# Designing a minibinder against a bacterial methylated-DNA--protein-cysteine methyltransferase

Target sequence: MHPDIDQQDILCRTISSPIGDLVLYADADHLFAIDSISGDHRIRPGRHDENRVLIEAERQLRAYFAGRLQVFDLPLLPAGTDFQLAVWQAMRGIAYGAVLTYGELAALVGGRNKARAVGQAANRNPLLIVIPCHRVIGSDGRLVGFGAGIAIKDLLLRHERGEKVWPPAP

Starting minibinder, 65 residues: METIWEITQRVLKKRGIPLDKFLNTQPYAIMSIAFIRLVLKGNYSPEEIKQIFNEALDEAEKRMQ

A model of the two together, with the target as the first chain:
């Protein structure tokens, strides 16, 4: 948990999505986390309520799943080590529908010999989808490492390539 | 030793492009992937990487006009 967000003002909201339920965590100013209940589930403090950050995050996520949004514009404040933060920020630069390998991401932020450490940082991504760890793949093109599960990673990548992987919203 | 990512951030700062605006702008993001792959494929010096990134930014900005 980010030290600055461990106050009484942490709110959370569960939303449904084509990949299962997502839990969003924010205070009045920043979005801190997006967890998948169907994947690597983390227990975080937060009172079930709404604020402007959570409402806007939900709107953008719905637009993303509908294929209407490719670039998120949300106030993010993930908590991590300096290395984790650098990795997550570099991952934000991977365009919708594009991928990098773990080796390529490692070369970008520190050197190809750090691919394992980069993979560990990517797996600790607190902001599912919005920080696009699903866009990082193995050197042979295989889907490896993803906190929410490789099936969800595959669906997100196919969605971004324009495949109709879930029914449209009613 | 300065990483490729640190070089790009320095160039963005010098050009007055806020990092969040860069990350939230689709033409920049697309050009960034091509830039990254080009630079990783070659043996470019830090100064050459800087020049290549500036050229990619110029191209992306033309497409925004």
């Amino acid at each position: 948990m980010h030290p600055d967000i461990d106050q009484q003002d942490i709110l959370c909201r569960t939303i449904s999505s084509p990949i299962g339920d997502l839990v969003l965590y924010a205070d009045a100013d920043h979005l801190f986390a997006i967890d998948s209940i169907s994947g690597d589930h983390r227990i975080r403090p937060g009172r079930h309520d709404e604020n402007r950050v959570l409402i806007e995050a939900e709107r953008q996520l719905r637009a993303y799943f509908a294929g209407r949004l490719q670039v998120f514009d949300l106030p993010l404040l993930p908590a991590g080590t300096d290395f984790q933060l650098a990795v997550w920020q570099a991952m934000r630069g991977i365009a919708y529908g594009a991928v990098l390998t773990y080796g390529e991401l490692a070369a970008l932020v520190g050197g190809r010999n750090k691919a394992r450490a980069v993979g560990q940082a990517a797996n600790r991504n607190p902001l599912l989808i919005v920080i696009p760890c699903h866009r990082v793949i193995g050197s042979d093109g295989r889907l490896v490492g993803f906190g929410a599960g490789i099936a969800i990673k595959d669906l997100l990548l196919r969605h971004e390539r324009g495949e109709k992987v879930w029914p449209p919203a009613p | 030793m300065e990483t490729i990512w640190e070089i790009t951030q320095r160039v963005l700062k010098k050009r007055g492009i806020p990092l969040d605006k860069f990350l939230n702008t689709q033409p920049y993001a697309i050009m960034s992937i091509a830039f990254i792959r080009l630079v990783l494929k070659g043996n470019y010096s830090p100064e050459e990487i800087k020049q290549i990134f500036n050229e990619a930014l110029d191209e992306a900005e033309k497409r925004m006009q």

The site on the methyltransferase has a largely nonpolar middle, formed by Ala90, the loop from Ile94 to Leu100, and helix residues Leu108 and Val109. The polar target residues Gln70, Asp73, Arg92 and Glu104 border it. The binder meets this surface with its N-terminal loop and first three helices.

All structures and binding outcomes here are computed rather than measured.

## Round 1: R37K + L40E

Does the R37K + L40E variant bind more tightly than the starting design?

Prediction: No; modelled binding is weaker, and the starting design remains the current lead. On binder helix 3, Arg37 hydrogen-bonds to the target's Val99 backbone and pairs with its Glu104, while Leu40 rests against target Glu104 and Ala107. The variant cannot be placed reliably, but a glutamate at 40 may repel Glu104.

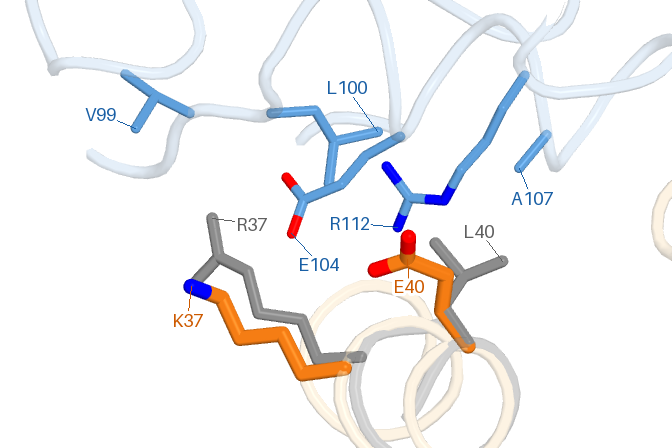
R37K + L40E overlaid on the earlier pose near target Val99, Glu104 and Ala107, with old side chains gray, new ones orange and target residues blue. In every panel, a dashed line is a polar contact in that particular model; the discussion ignores those that don't recur across predictions.

## Round 2: L23V + N24S

Should L23V + N24S go forward in affinity maturation?

Prediction: No; the pair is predicted to undermine binding. On binder helix 2, Leu23 lies against target Arg92 and Asn24 hydrogen-bonds to target Asp73. Both replacements are shorter and may fall short of these partners, though the variant's pose is too uncertain to tell.

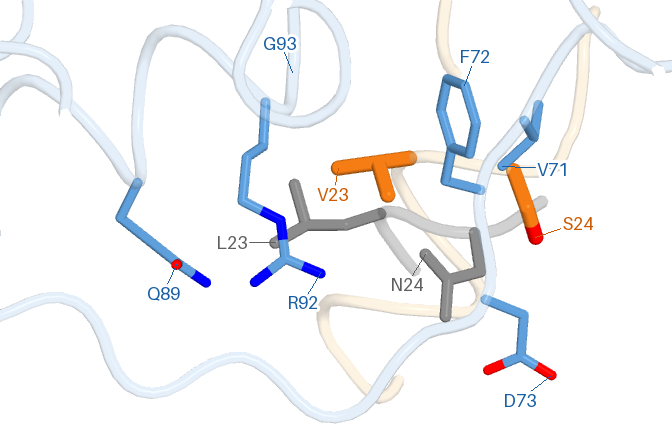
L23V + N24S near target Asp73, Gln89 and Arg92.

## Round 3: T3S + I33Q

Is T3S + I33Q bad news for binding?

Prediction: No, good news: predicted binding rises sharply, and this becomes the current lead. In the binder's N-terminal loop, Ser3 touches target Val109 as threonine does. On helix 3, Ile33's contacts with target Ile94, Ala98 and Leu100 give way to a glutamine that sits against Ala95 and Ala98 and hydrogen-bonds to the Ala95 backbone. Satisfying that loop backbone plausibly helps, although the mutations are not tested separately.

Elsewhere, binder Ile4 gains a backbone hydrogen bond with target Leu108, binder Asn24 settles against target Asp73, and binder Ala29 leaves target Ala95.

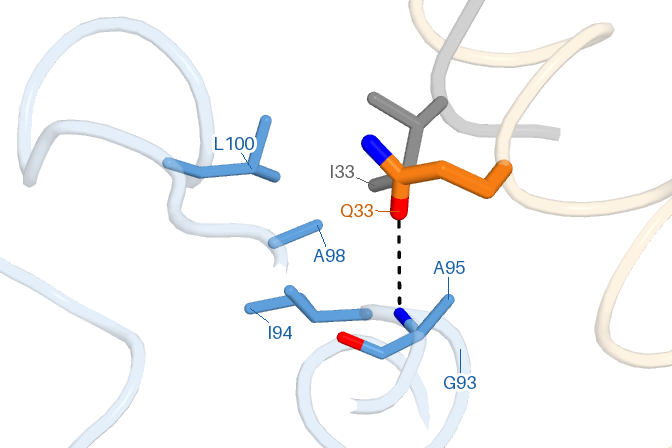
I33Q near target Ile94, Ala95, Ala98 and Leu100.

## Round 4: S3H + W5M

Is S3H + W5M expected to enhance or reduce affinity?

Prediction: It is expected to reduce it, and is dropped. Binder His3 reaches target Gly110 as well as Val109. On helix 1, however, Trp5 spans target Gln89, Ala90, Leu108 and Val109, whereas methionine keeps only Ala90 and Leu108, including the backbone hydrogen bond to the latter. Binder Ile4 also loses its backbone bond, and Leu40 its contact with target Ala107. A thin side chain probably covers this patch less well than a broad ring.

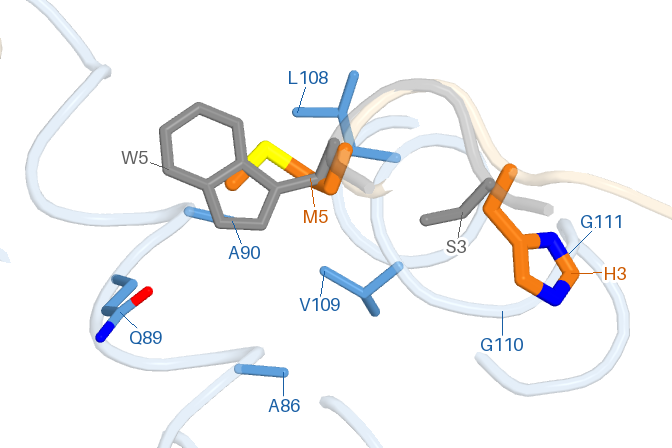
S3H + W5M near target Gln89, Ala90, Leu108, Val109 and Gly110.

## Round 5: S32L + Q33D

Does the S32L + Q33D variant bind more tightly than the current lead?

Prediction: Yes, it is modelled to bind more tightly, and it takes the lead. On binder helix 3, Ser32 only grazes target Gly93, while leucine sits against it. Glycine has no side chain, leaving room for a nonpolar group to approach. Binder Asp33 still touches target Ala95 but loses the hydrogen bond and the Ala98 contact, so the leucine may be outweighing a cost next door.

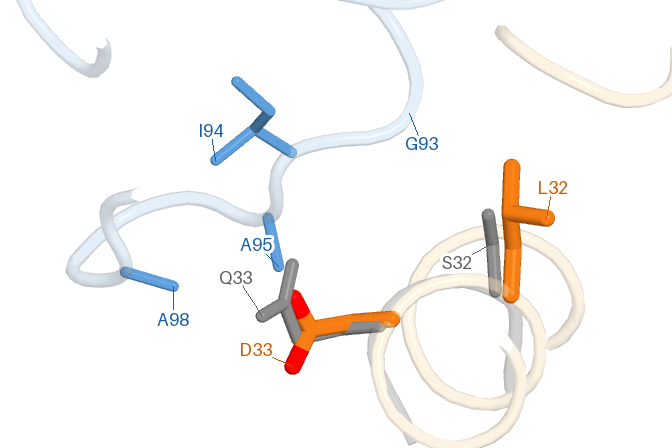
S32L + Q33D near target Gly93, Ala95 and Ala98.

## Round 6: D33Q + L38Q

Should D33Q + L38Q be carried forward?

Prediction: Yes; the pair seems to boost predicted binding, and the current lead now carries both. Binder Gln33 recovers its hydrogen bond to the target's Ala95 backbone and its contact with Ala98. Glutamine is longer than aspartate and can donate hydrogen bonds, which may explain the gain. Position 38, also on helix 3, has no stable target contact before or after, though an indirect contribution remains possible.

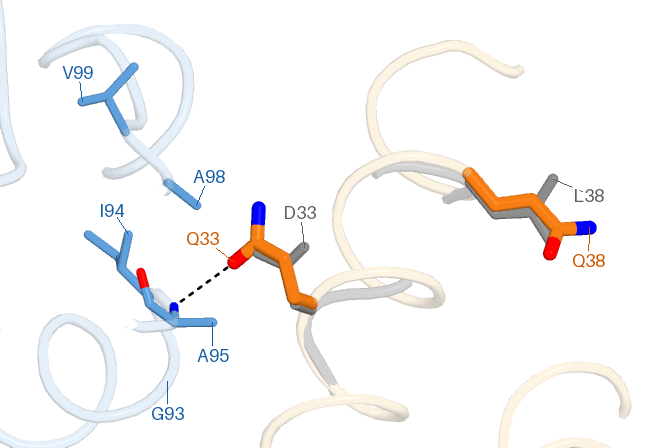
D33Q + L38Q, shown with target Gly93, Ala95 and Ala98.

## Round 7: Q26R + Q51K

Does Q26R + Q51K spell trouble for binding?

Prediction: No, the news is neutral: computed binding is about the same, and the current lead stays. On binder helix 3, Arg26 does what glutamine does, hydrogen-bonding to target Gln70 and leaning on Val71. Position 51, on helix 4, makes no lasting target contact with either side chain.

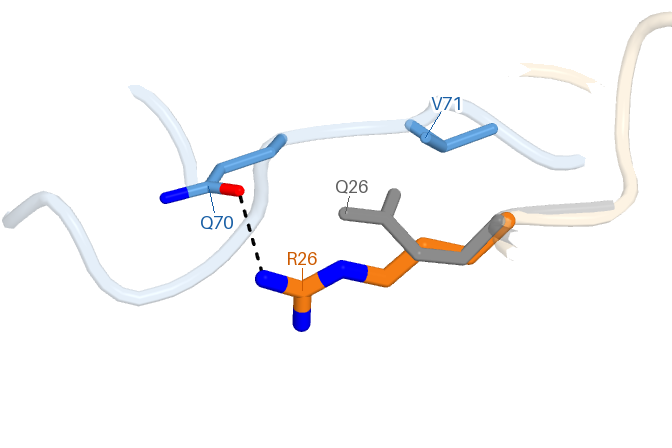
Q26R near target Gln70 and Val71.

## Round 8: N24K + L32I

Is N24K + L32I expected to raise or lower affinity?

Prediction: It is expected to lower it greatly. In the current lead, Asn24 hydrogen-bonds to target Asp73 and Arg92, and Leu32 covers target Gly93. The variant has no dependable pose, so explanations are tentative. Lysine might be repelled by Arg92, and isoleucine, branched near the backbone, might fit Gly93 poorly.

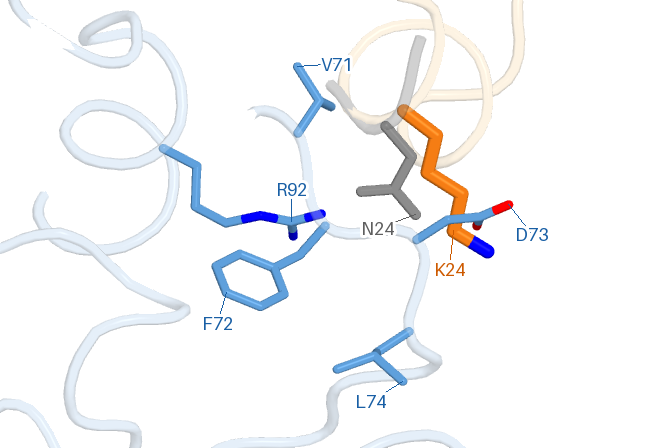
N24K overlaid on the earlier pose near target Asp73 and Arg92.

## Round 9: L19F + L32M

Does the L19F + L32M variant hold the target more tightly than the current lead?

Prediction: No; modelled binding is far weaker. On binder helix 2, Phe19 keeps leucine's contact with target Gln89 and adds Arg92, but Met32 scarcely reaches target Gly93. Binder Asn24 loses its hydrogen bond to Arg92, and Gln26 loses both target Gln70 and Val71. The bulky ring may disturb this polar edge, while methionine may give up useful packing.

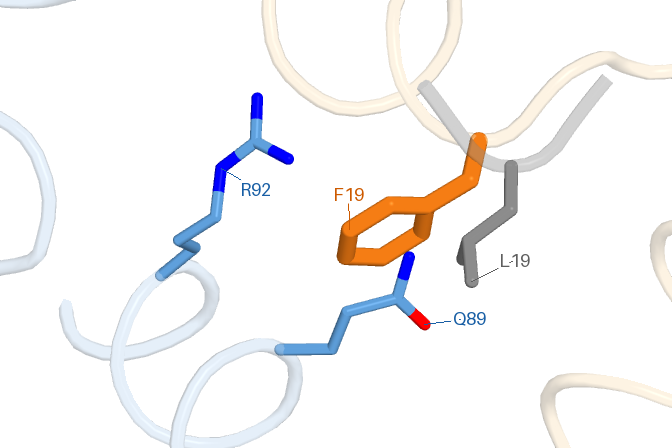
L19F near target Gln89 and Arg92.

## Round 10: I4K + L32M

Should I4K + L32M go into affinity maturation?

Prediction: No; it is predicted to undermine binding severely. On binder helix 1, Lys4 retains isoleucine's contact with target Leu108 and makes a backbone hydrogen bond to it, while Met32 still meets target Gly93. These contacts do not explain the drop. A charged residue may suit the nonpolar Leu108 poorly, and both variants carrying Met32 fare badly.

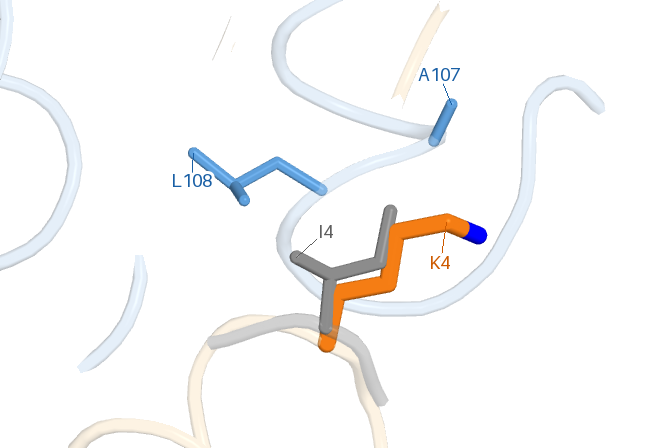
I4K near target Ala107 and Leu108.

## Round 11: S3T + L32S

Is S3T + L32S bad news for binding?

Prediction: Yes, predicted binding suffers when these starting residues return. Binder Thr3 keeps the contact with target Val109, and Ser32 replaces leucine's packing with a hydrogen bond to the target's Gly93 backbone. Target Leu108 loses binder Trp5 and gains Leu40. The new hydrogen bond apparently does not make up for the lost nonpolar contact.

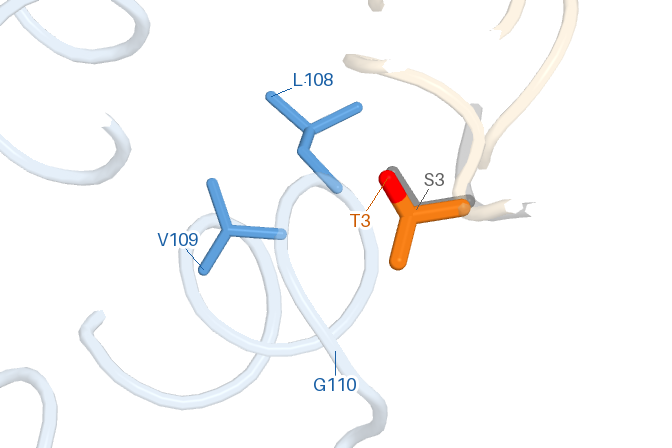
S3T near target Leu108, Val109 and Gly110.

## Round 12: L32S + I36L

Is L32S + I36L expected to be affinity-enhancing or affinity-reducing?

Prediction: It is expected to be strongly reducing. Binder Ser32 again trades packing for a hydrogen bond to target Gly93. On helix 3, Ile36 bridges target Leu100 and Leu108, but leucine reaches only Leu108, and binder Leu40 now touches both. The larger loss than in round 11 suggests that shape matters at 36, beyond hydrophobicity.

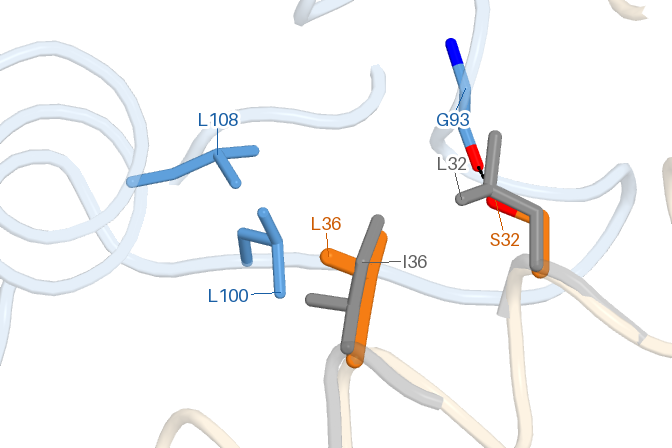
L32S + I36L near target Gly93, Leu100 and Leu108.

## Round 13: L19T + L32T

Does the L19T + L32T variant bind more tightly than the current lead?

Prediction: No, modelled binding is essentially unchanged, so the lead keeps both leucines. Binder Thr19 preserves the contact with target Gln89, Thr32 preserves that with target Gly93, and Trp5 gains a hydrogen bond to Gln89. Threonine's methyl group may supply packing at 32 that serine cannot, or the new bond may offset a loss.

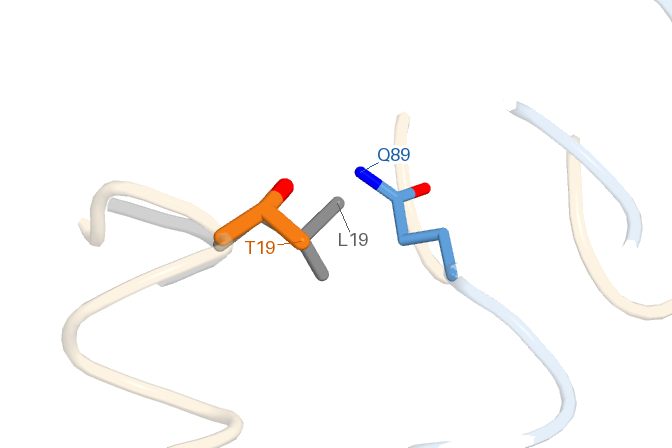
L19T near target Gln89.

## Round 14: S3I + I4G

Should S3I + I4G be taken forward?

Prediction: No; it is predicted to weaken binding greatly. In the current lead, Ser3 touches target Val109 and Ile4 lies against target Leu108. The variant's placement is unreliable, but glycine removes the side chain at 4 and could loosen the start of helix 1, which positions binder Trp5.

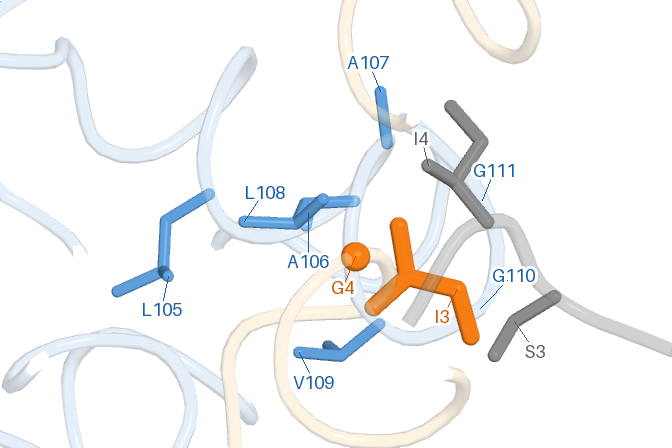
S3I + I4G overlaid on the earlier pose near target Leu108 and Val109.

## Round 15: L19D + I36Q

Is L19D + I36Q bad news at this interface?

Prediction: Yes, computed binding suffers badly. Binder Asp19 loses leucine's contact with target Gln89. Gln36 keeps target Leu108 but leaves Leu100 for Ala90 and Gly93, hydrogen-bonding to the Ala90 backbone.

The whole binder shifts: its Trp5 leaves target Ala90 and Leu108 for Ala86, its Ser3 loses target Val109, and its Leu23 gains a contact with target Gln89 and a backbone hydrogen bond to Arg92. The polar replacements probably unseat the nonpolar center of the interface.

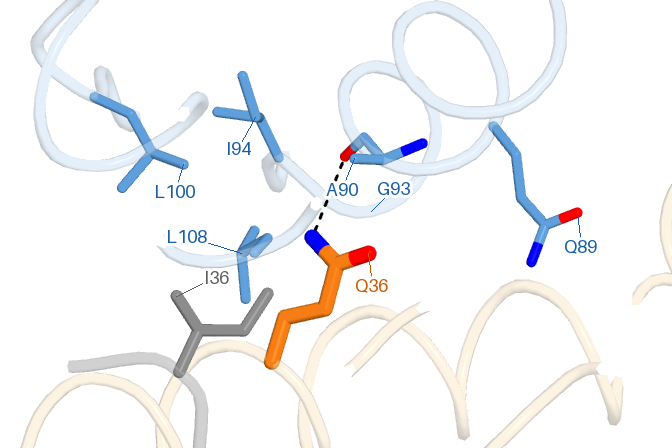
I36Q near target Ala90, Gly93, Leu100 and Leu108.

## Round 16: L23W + Q33Y

Is L23W + Q33Y expected to strengthen or weaken affinity?

Prediction: It is expected to weaken it sharply. In the current lead, Leu23 rests on target Arg92 and Gln33 hydrogen-bonds to the target's Ala95 backbone. No trustworthy pose emerges for the variant. The large rings may crowd the interface, and tyrosine is unlikely to reproduce glutamine's bond.

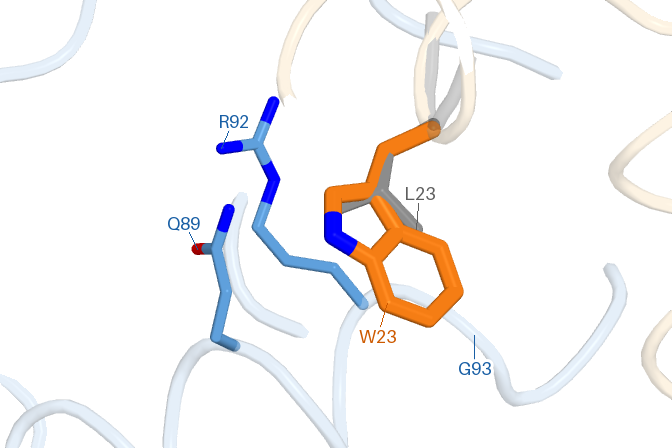
L23W near target Gln89, Arg92 and Gly93.

## Which design comes out best?

The lead from round 6 is the best overall. It carries T3S + S32L + I33Q + L38Q and is predicted to bind far better than the start, with a confidently modelled interface.

Final sequence: MESIWEITQRVLKKRGIPLDKFLNTQPYAIMLQAFIRQVLKGNYSPEEIKQIFNEALDEAEKRMQ

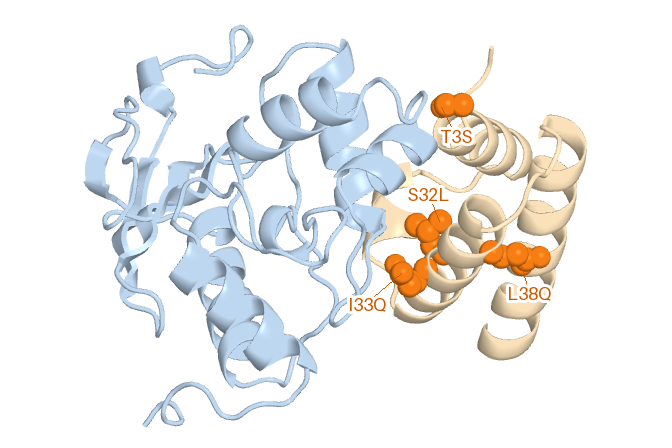
The final complex, with the target pale blue, the binder pale orange and side chains that differ from the start as orange spheres.

## What does this target want from a binder?

Because the mutations come in pairs, preferences at single positions are inferences. The predictions favor a nonpolar center, with binder Ile4, the broad ring of Trp5 and the branched Ile36 gathered around target Leu108, and Leu40 against target Glu104 and Ala107. Position 32 seems to need a side chain that covers target Gly93: leucine serves, and threonine is tolerated alongside Thr19. At 33, the predictions favor glutamine, whose amide reaches the target's Ala95 backbone.

At the polar edge, the best design keeps Asp20 and Leu23 against target Arg92, and Asn24 linking target Asp73 and Arg92. Either glutamine or arginine at 26 can bond to target Gln70.

The predictions disfavor variants with glycine or lysine at binder position 4, methionine at 5 or 32, serine or isoleucine at 32, acids at 19 or 40, large rings at 19, 23 or 33, or the replacements tried for Asn24 and Ile36. They favor a new hydrogen bond only when the nonpolar center stays in place.